Researcher: A lone histidine sits among the strand residues of this site, beside a helix. The target is a YlxP-like protein from Planctomycetota, and the binder is a nanobody.

Target: MATTLGLLHLEFRIAGASSLKDKRRSVKSFKDRLAARRNVSVAEVEAQDDHRRAVVAVAMVGSDRRYVEGALQQIVNEAVAYRDMVLVEHELEWL

Starting binder: QLQLVESGGGLVQAGGSMRLSCAASRNEDLPIAGWHRQAPGKQRELVAKIYLDYTFYADSVKGRFTISRDNTKNTVYLQMNSLKVEDTAVYYCAALGKYLPDYYWGQGTQVTVSS

Modelled complex:
Amino acid sequence: MATTLGLLHLEFRIAGASSLKDKRRSVKSFKDRLAARRNVSVAEVEAQDDHRRAVVAVAMVGSDRRYVEGALQQIVNEAVAYRDMVLVEHELEWL
Amino acid sequence: QLQLVESGGGLVQAGGSMRLSCAASRNEDLPIAGWHRQAPGKQRELVAKIYLDYTFYADSVKGRFTISRDNTKNTVYLQMNSLKVEDTAVYYCAALGKYLPDYYWGQGTQVTVSS
Repeated sequence: MATTLGLLHLEFRIAGASSLKDKRRSVKSFKDRLAARRNVSVAEVEAQDDHRRAVVAVAMVGSDRRYVEGALQQIVNEAVAYRDMVLVEHELEWL
Repeated sequence: QLQLVESGGGLVQAGGSMRLSCAASRNEDLPIAGWHRQAPGKQRELVAKIYLDYTFYADSVKGRFTISRDNTKNTVYLQMNSLKVEDTAVYYCAALGKYLPDYYWGQGTQVTVSS
């Protein structure tokens, strides 16, 4: 198989956010950082109207499963380290 | 009701070591746990956190502090080595459950590092 497609879901809590504006700033900052540094597609996919939660999906296509898996795992590390949101769950699927 | 109980704090000389423990009163699935500290006149700051097998450390403690978890005892540890006077603070354990809206906090334990 020459095509590998990985889908990573990241679920965050946004502690201290009092408005959707605060949440959207934090989510946008995280998404922009990923998009600038990596060859991925990134979108917020759930809880858009909840200022306390965010679910971000990250997709990567490639020809080497080991490389794609390593890159997505590094993104989990970045999510854990991100200060404006708290990662509470992640799931990696292969399509 | 989930409660977190810290232990292991006290007085230690600079350069010394100390291990803090944080025990949960119930066997909850708490994939996120961490330690925060508050020095006199300062804001509470994150020191270390653990999510599953992933860890994060504040730059000021990286290489000196190690967070770990023993799920069989519902306990999270903070091993503090090469302690400095600036590490003096009240240390708070915090945990977050996946389905809970807020952090659970311990009452804090005083760590005092003397020169």

How do they meet?

Modeller: All structures and effects here are predictions and may not reflect real binding. Numbering is sequential, not an antibody scheme. The binder's CDR2 spans the target's helix and the strand bearing His90. CDR1 and CDR3 cover target Val86 and Val88, and CDR3 also reaches target Arg13.

Researcher: Characterise the binder mutant with aspartate in place of Lys49, valine in place of Tyr54 and alanine in place of Lys98.

Modeller: Predicted binding is greatly impaired, with no reliable pose. Originally, binder Lys49 hydrogen-bonds to the target's Val80 backbone, binder Tyr54 covers the helix, and binder Lys98 forms a salt bridge with target Glu89. Any of these losses could matter.

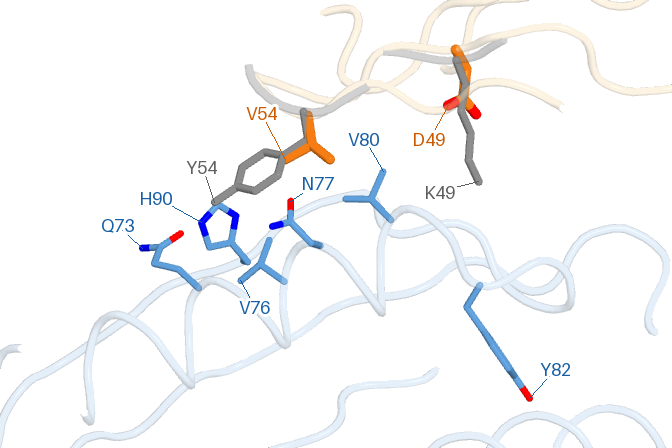
Valine in place of Tyr54 and aspartate in place of Lys49, overlaid on the parent pose, with old side chains gray, new ones orange and target residues, including Asn77 and Val80, blue. The close-ups each come from a single predicted structure, whose polar contacts are dashed; some don't hold up in repeat predictions, and the text doesn't count them.

Researcher: Would lysine in place of Tyr51, leucine in place of Phe56 and tyrosine in place of Lys98 compromise the hold?

Modeller: Yes, severely, the prediction suggests, leaving no dependable placement. Binder Tyr51, in CDR2, lies against target Val80 and Leu87 through His90, hydrogen-bonding to that histidine's backbone and side chain. A flexible, charged lysine probably suits this surface poorly.

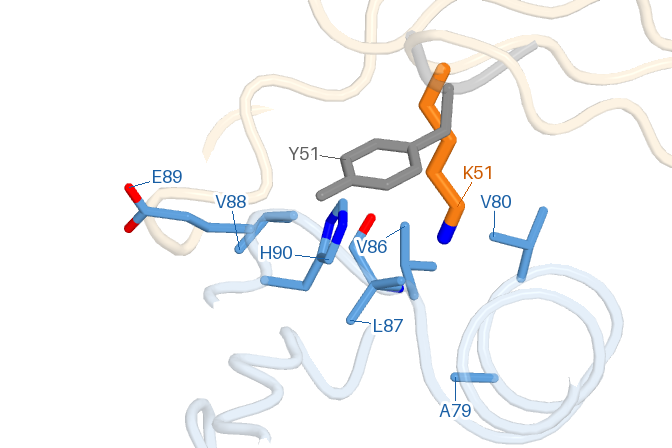
Lysine in place of Tyr51, overlaid near target Val80 and His90.

Researcher: With serine in place of Pro31, glutamate in place of Tyr54 and aspartate in place of Lys98, does it hold differently?

Modeller: Yes, it is expected to hold far worse, and its position is uncertain. Binder Pro31 only grazes target Val88. Likelier causes are removing a ring from the helix and putting negative charge beside target Glu89.

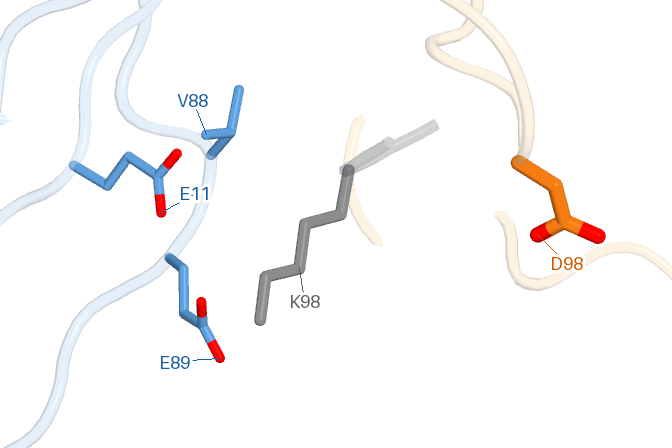
Aspartate in place of Lys98, overlaid near target Glu11 and Glu89.

Researcher: Verdict on valine in place of Ile32, phenylalanine in place of Tyr51 and serine in place of Tyr54?

Modeller: Highly detrimental in the prediction, with no settled pose. Phenylalanine lacks tyrosine's hydrogen-bonding hydroxyl, and serine seems too small to cover target Val76, Asn77 and Val80.

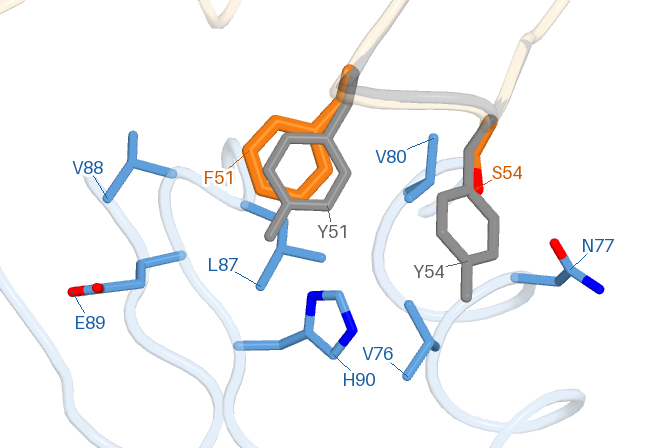
Phenylalanine in place of Tyr51 and serine in place of Tyr54, overlaid near target Val80 and His90.

Researcher: Where does the mutant with proline in place of Tyr54, histidine in place of Phe56 and glycine in place of Leu100 land?

Modeller: Far below the parent sequence, as modelled, without a trustworthy interface. Proline may distort CDR2, and histidine is more polar than the ring resting on target Ala81. Binder Leu100 has little contact to lose.

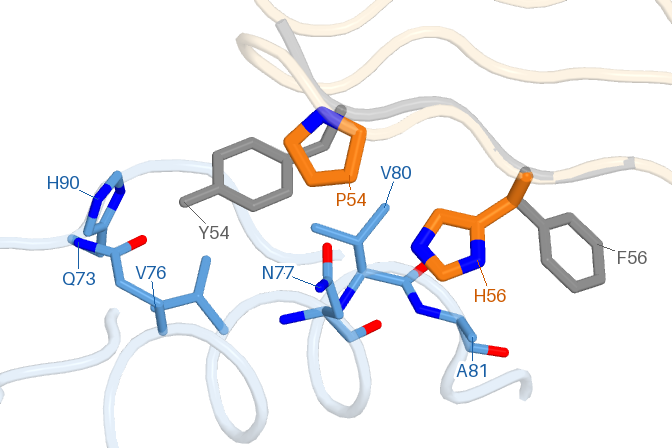
Proline in place of Tyr54 and histidine in place of Phe56, overlaid near target Asn77 and Ala81.

Researcher: Characterise serine in place of Tyr51, valine in place of Lys98 and glutamate in place of Tyr99.

Modeller: Computed binding is badly impaired, and the pose unresolved. Serine cannot match the ring's reach along the strand, nor can valine pair with the charge of target Glu89.

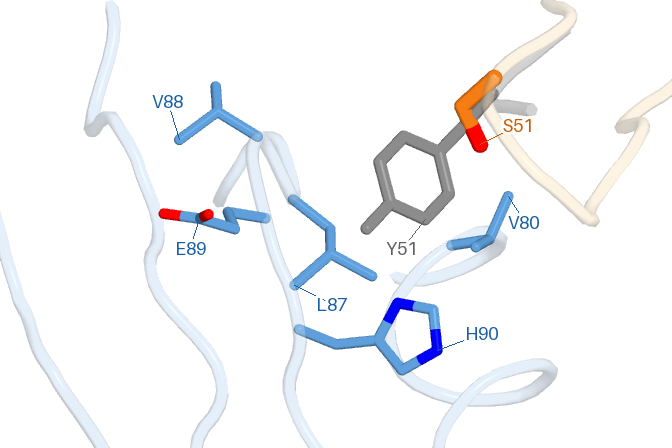
Serine in place of Tyr51, overlaid near target Val88 and His90.

Researcher: Would glycine in place of Asp29, valine in place of Ile32 and tyrosine in place of Phe56 compromise the hold?

Modeller: Unlikely; the predicted hold tightens, and this becomes the parent sequence. Binder residue 32 still meets target Val86 and Val88, residue 56 still meets target Ala81, and residue 29 has no lasting contact. Binder Tyr103 gains packing against target Val86, but the contacts don't reveal which replacement helps.

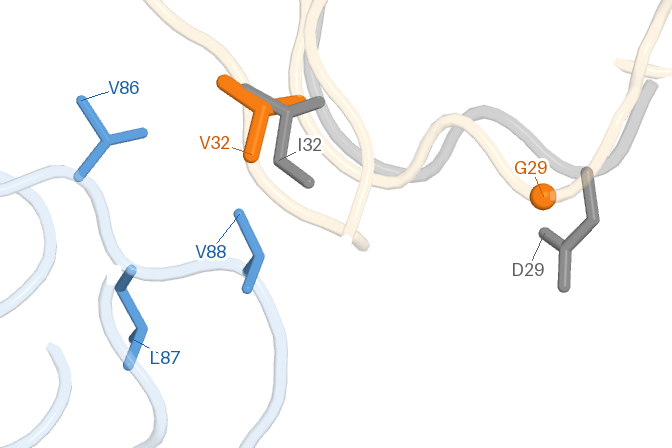
Valine in place of Ile32 and glycine in place of Asp29, with target Val86 and Val88.

Researcher: Do leucine in place of Tyr51, threonine in place of Pro101 and glutamate in place of Asp102 change the hold?

Modeller: Yes, the modelled hold weakens sharply, with no clear pose. Both replaced CDR3 residues only skim the target, so suspicion falls on leucine, whose side chain cannot hydrogen-bond to target His90.

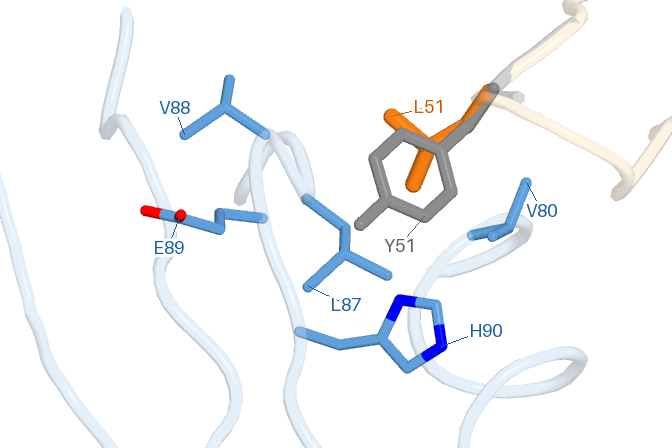
Leucine in place of Tyr51, overlaid near target Val80 and His90.

Researcher: Verdict on arginine in place of Tyr51, isoleucine in place of Leu52 and phenylalanine in place of Tyr99?

Modeller: Predicted to be very detrimental, with no convincing placement. The latter two are conservative replacements at marginal contacts. Arginine can hydrogen-bond, but its charge probably sits badly among the target's valines.

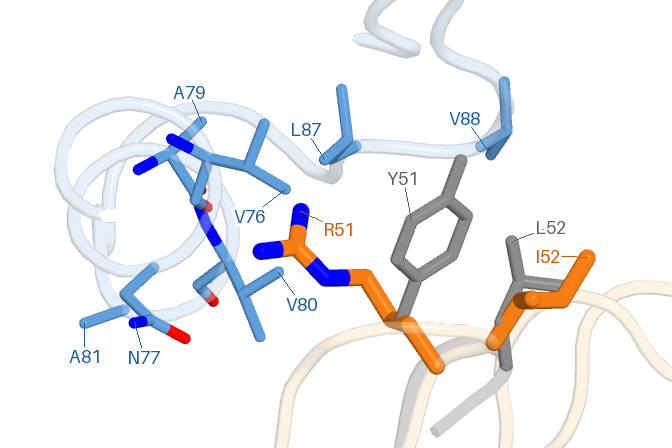
Arginine in place of Tyr51 and isoleucine in place of Leu52, overlaid near target Val80 and Val88.

Researcher: Where do phenylalanine in place of Leu96, asparagine in place of Gly97 and serine in place of Pro101 leave the binder?

Modeller: Above the parent sequence in predicted binding, so all are carried forward. Binder Phe96 keeps leucine's contacts with target Arg13, Val86 and Val88 and adds Ala15. Binder Ser101 makes a backbone hydrogen bond with target Gly16, perhaps helped by removing proline's constraint. Either could contribute, while binder Asn97 has no stable contact.

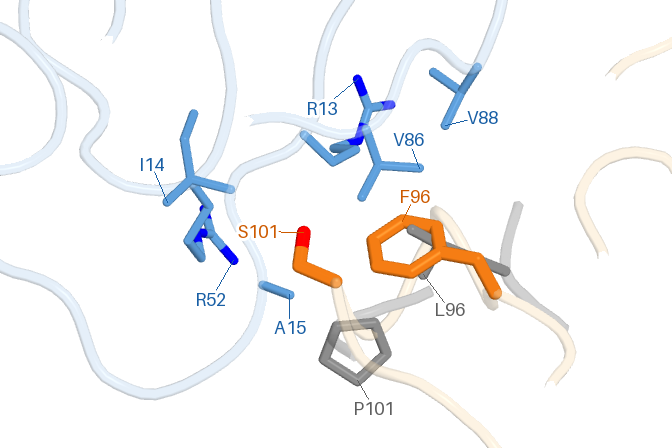
Phenylalanine in place of Leu96 and serine in place of Pro101, with target Arg13, Ala15 and Val86.

Researcher: Characterise leucine in place of Tyr51, isoleucine in place of Lys98 and aspartate in place of Tyr103.

Modeller: Expected binding is severely impaired, and the pose doubtful. The replacements remove the side chains that bond to target His90, pair with target Glu89 and cover target Ala15, so the blame cannot be divided.

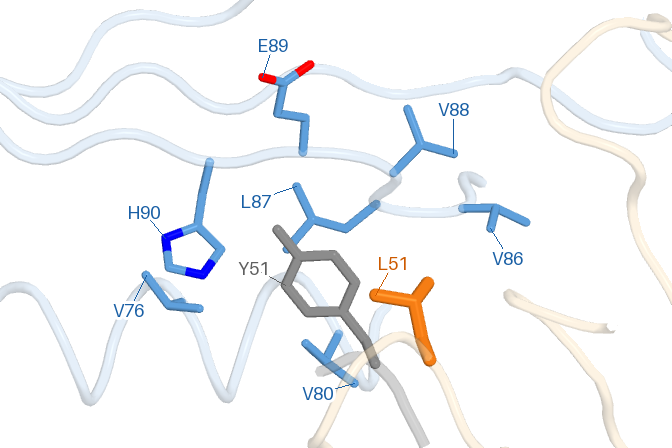
Leucine in place of Tyr51, with target Val80, Val88 and His90.

Researcher: Would histidine in place of Tyr51, alanine in place of Tyr54 and glutamate in place of Ser101 compromise the hold?

Modeller: Yes, the computed hold is far weaker, with no reliable arrangement. Histidine is aromatic but shorter than tyrosine, and alanine presumably leaves the target's helix poorly covered.

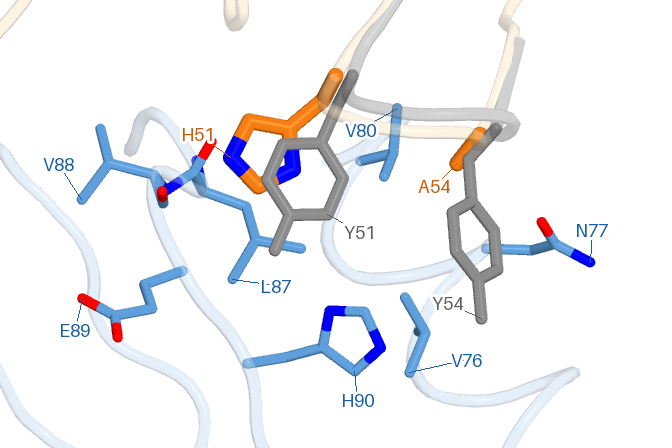
Histidine in place of Tyr51 and alanine in place of Tyr54, overlaid near target Val80 and His90.

Researcher: With leucine in place of Tyr51, phenylalanine in place of Tyr54 and aspartate in place of Tyr99, does it hold differently?

Modeller: Yes, far worse in the prediction, without a definite pose. Binder Tyr99 has no persistent contact here, suggesting that hydrophobic bulk alone is insufficient at the two CDR2 positions.

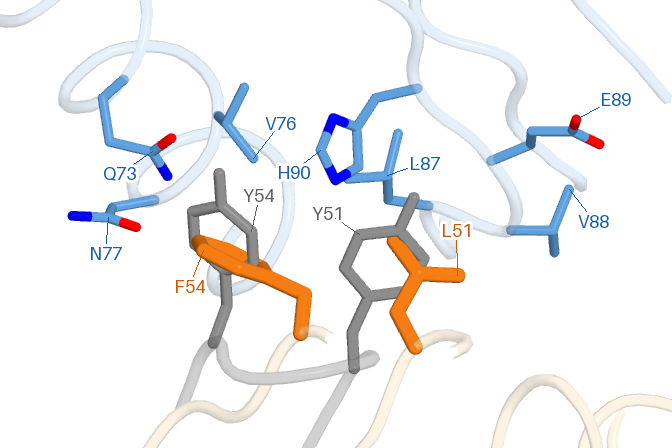
Leucine in place of Tyr51 and phenylalanine in place of Tyr54, with target Gln73 and His90.

Researcher: Verdict on tryptophan in place of Val32, phenylalanine in place of Tyr54 and isoleucine in place of Phe96?

Modeller: Strongly detrimental, as modelled. Binder Phe54 still covers the helix but loses the hydrogen bond to target Gln73 and contact with His90. Binder Ile96 gives up target Ala15 and Val88, while binder residue 32 shifts from target Val88 to Val86. These losses may add up.

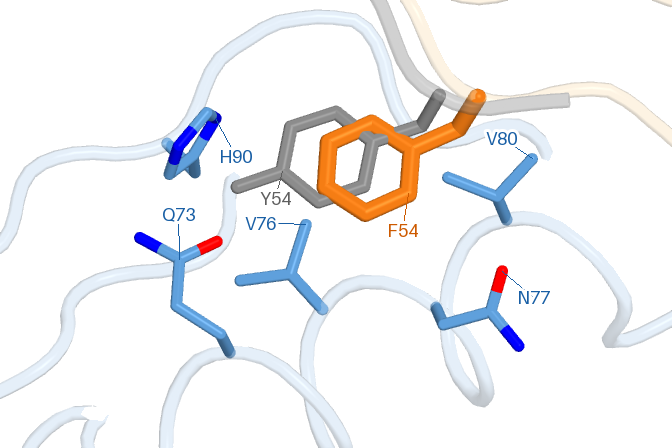
Phenylalanine in place of Tyr54, with target Gln73, Val80 and His90.

Researcher: Where does the mutant with isoleucine in place of Val32, histidine in place of Asn97 and aspartate in place of Leu100 land?

Modeller: About on par in predicted binding, so the parent sequence stays. Isoleucine meets target Val88 as valine does, and the other two positions remain out of regular contact. Binder Phe96 loses target Ala15, possibly offset by binder Ser101 hydrogen-bonding to target Arg13.

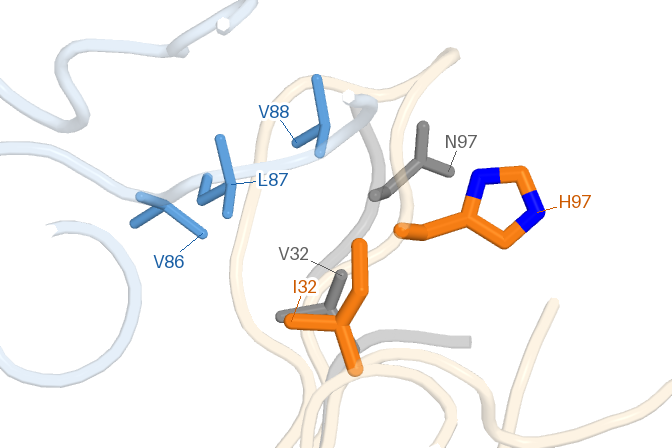
Isoleucine in place of Val32 and histidine in place of Asn97, with target Val86 and Val88.

Researcher: Characterise methionine in place of Ala33, glutamine in place of Leu52 and aspartate in place of Leu100.

Modeller: Predicted binding improves, making this the parent sequence. Binder Met33 makes no lasting contact, and Gln52, like leucine, only brushes target His90. Binder Asp100 just reaches target Arg52, whose charge may attract it. The benefit could be indirect: binder Pro31 now rests on target Val88, and binder Val32 and Tyr103 on target Val86.

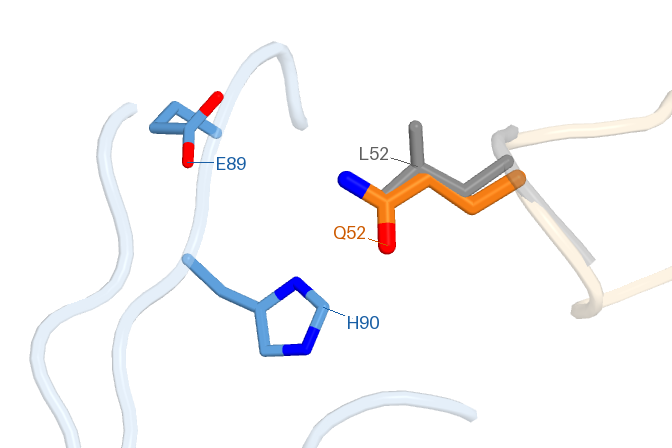
Glutamine in place of Leu52, with target Glu89 and His90.

Researcher: Would isoleucine in place of Val32, leucine in place of Phe96 and threonine in place of Ser101 compromise the hold?

Modeller: Yes, a large loss is expected. Binder Ile32 keeps target Val86, and binder Thr101 settles against target Arg52, but binder Leu96 misses target Ala15. Losing the ring may matter, though these modest contact changes don't fully explain the drop.

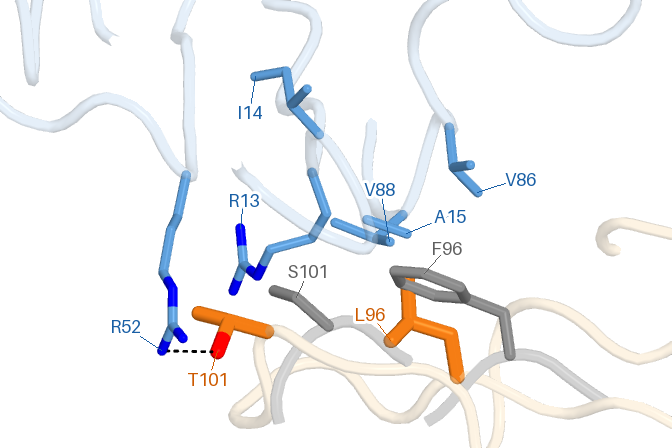
Leucine in place of Phe96 and threonine in place of Ser101, with target Ala15 and Arg52.

Researcher: Do alanine in place of Thr55, methionine in place of Phe96 and tyrosine in place of Asp100 change the hold?

Modeller: Yes, the predicted hold weakens, although binder Lys98 regains its salt bridge with target Glu89. Methionine also misses target Ala15, and tyrosine removes the negative charge near target Arg52; either might hurt. Binder Ala55 merely grazes target Asn77.

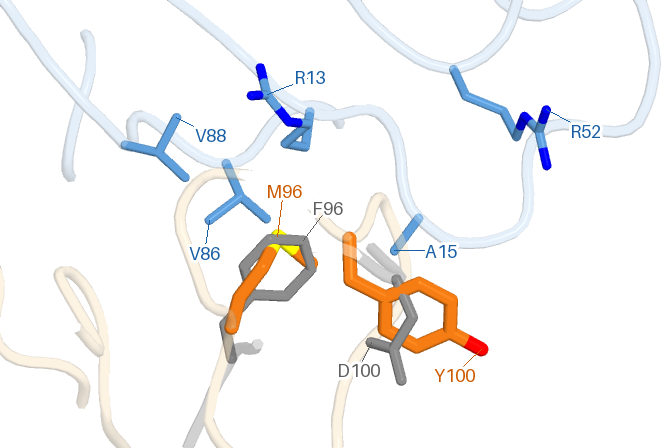
Methionine in place of Phe96 and tyrosine in place of Asp100, with target Arg13, Ala15 and Arg52.

Researcher: Which design is best overall?

Modeller: The one carrying Gly29, Val32, Met33, Gln52, Tyr56, Phe96, Asn97, Asp100 and Ser101. It is predicted to bind far better than the start, with a confidently modelled interface.

Its sequence: QLQLVESGGGLVQAGGSMRLSCAASRNEGLPVMGWHRQAPGKQRELVAKIYQDYTYYADSVKGRFTISRDNTKNTVYLQMNSLKVEDTAVYYCAAFNKYDSDYYWGQGTQVTVSS

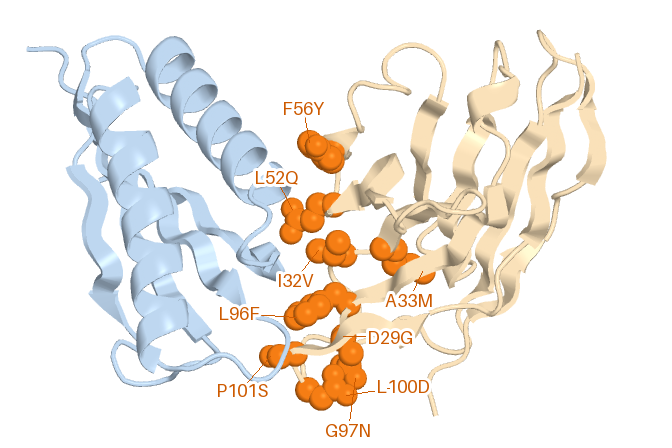
The final complex, with the target pale blue, the binder pale orange and side chains differing from the start as orange spheres.

Researcher: What does this target want from a binder?

Modeller: The predictions favor tyrosines at binder positions 51 and 54, one lying along the strand and hydrogen-bonding to target His90, the other covering the helix. Every mutant replacing either fares far worse, though always alongside other replacements. Nearby, binder Lys49 bonds to the target's Val80 backbone, and a ring at binder position 56 covers target Ala81.

They also favor hydrophobic cover for target Ala15, Val86 and Val88, shared among binder Pro31, Val32, Phe96 and Tyr103, with the backbone of binder Lys98 bonding to target Arg13. They argue against shrinking the two CDR2 tyrosines, stripping their hydroxyls or putting charges there, and against trading the ring at binder position 96 for an aliphatic side chain.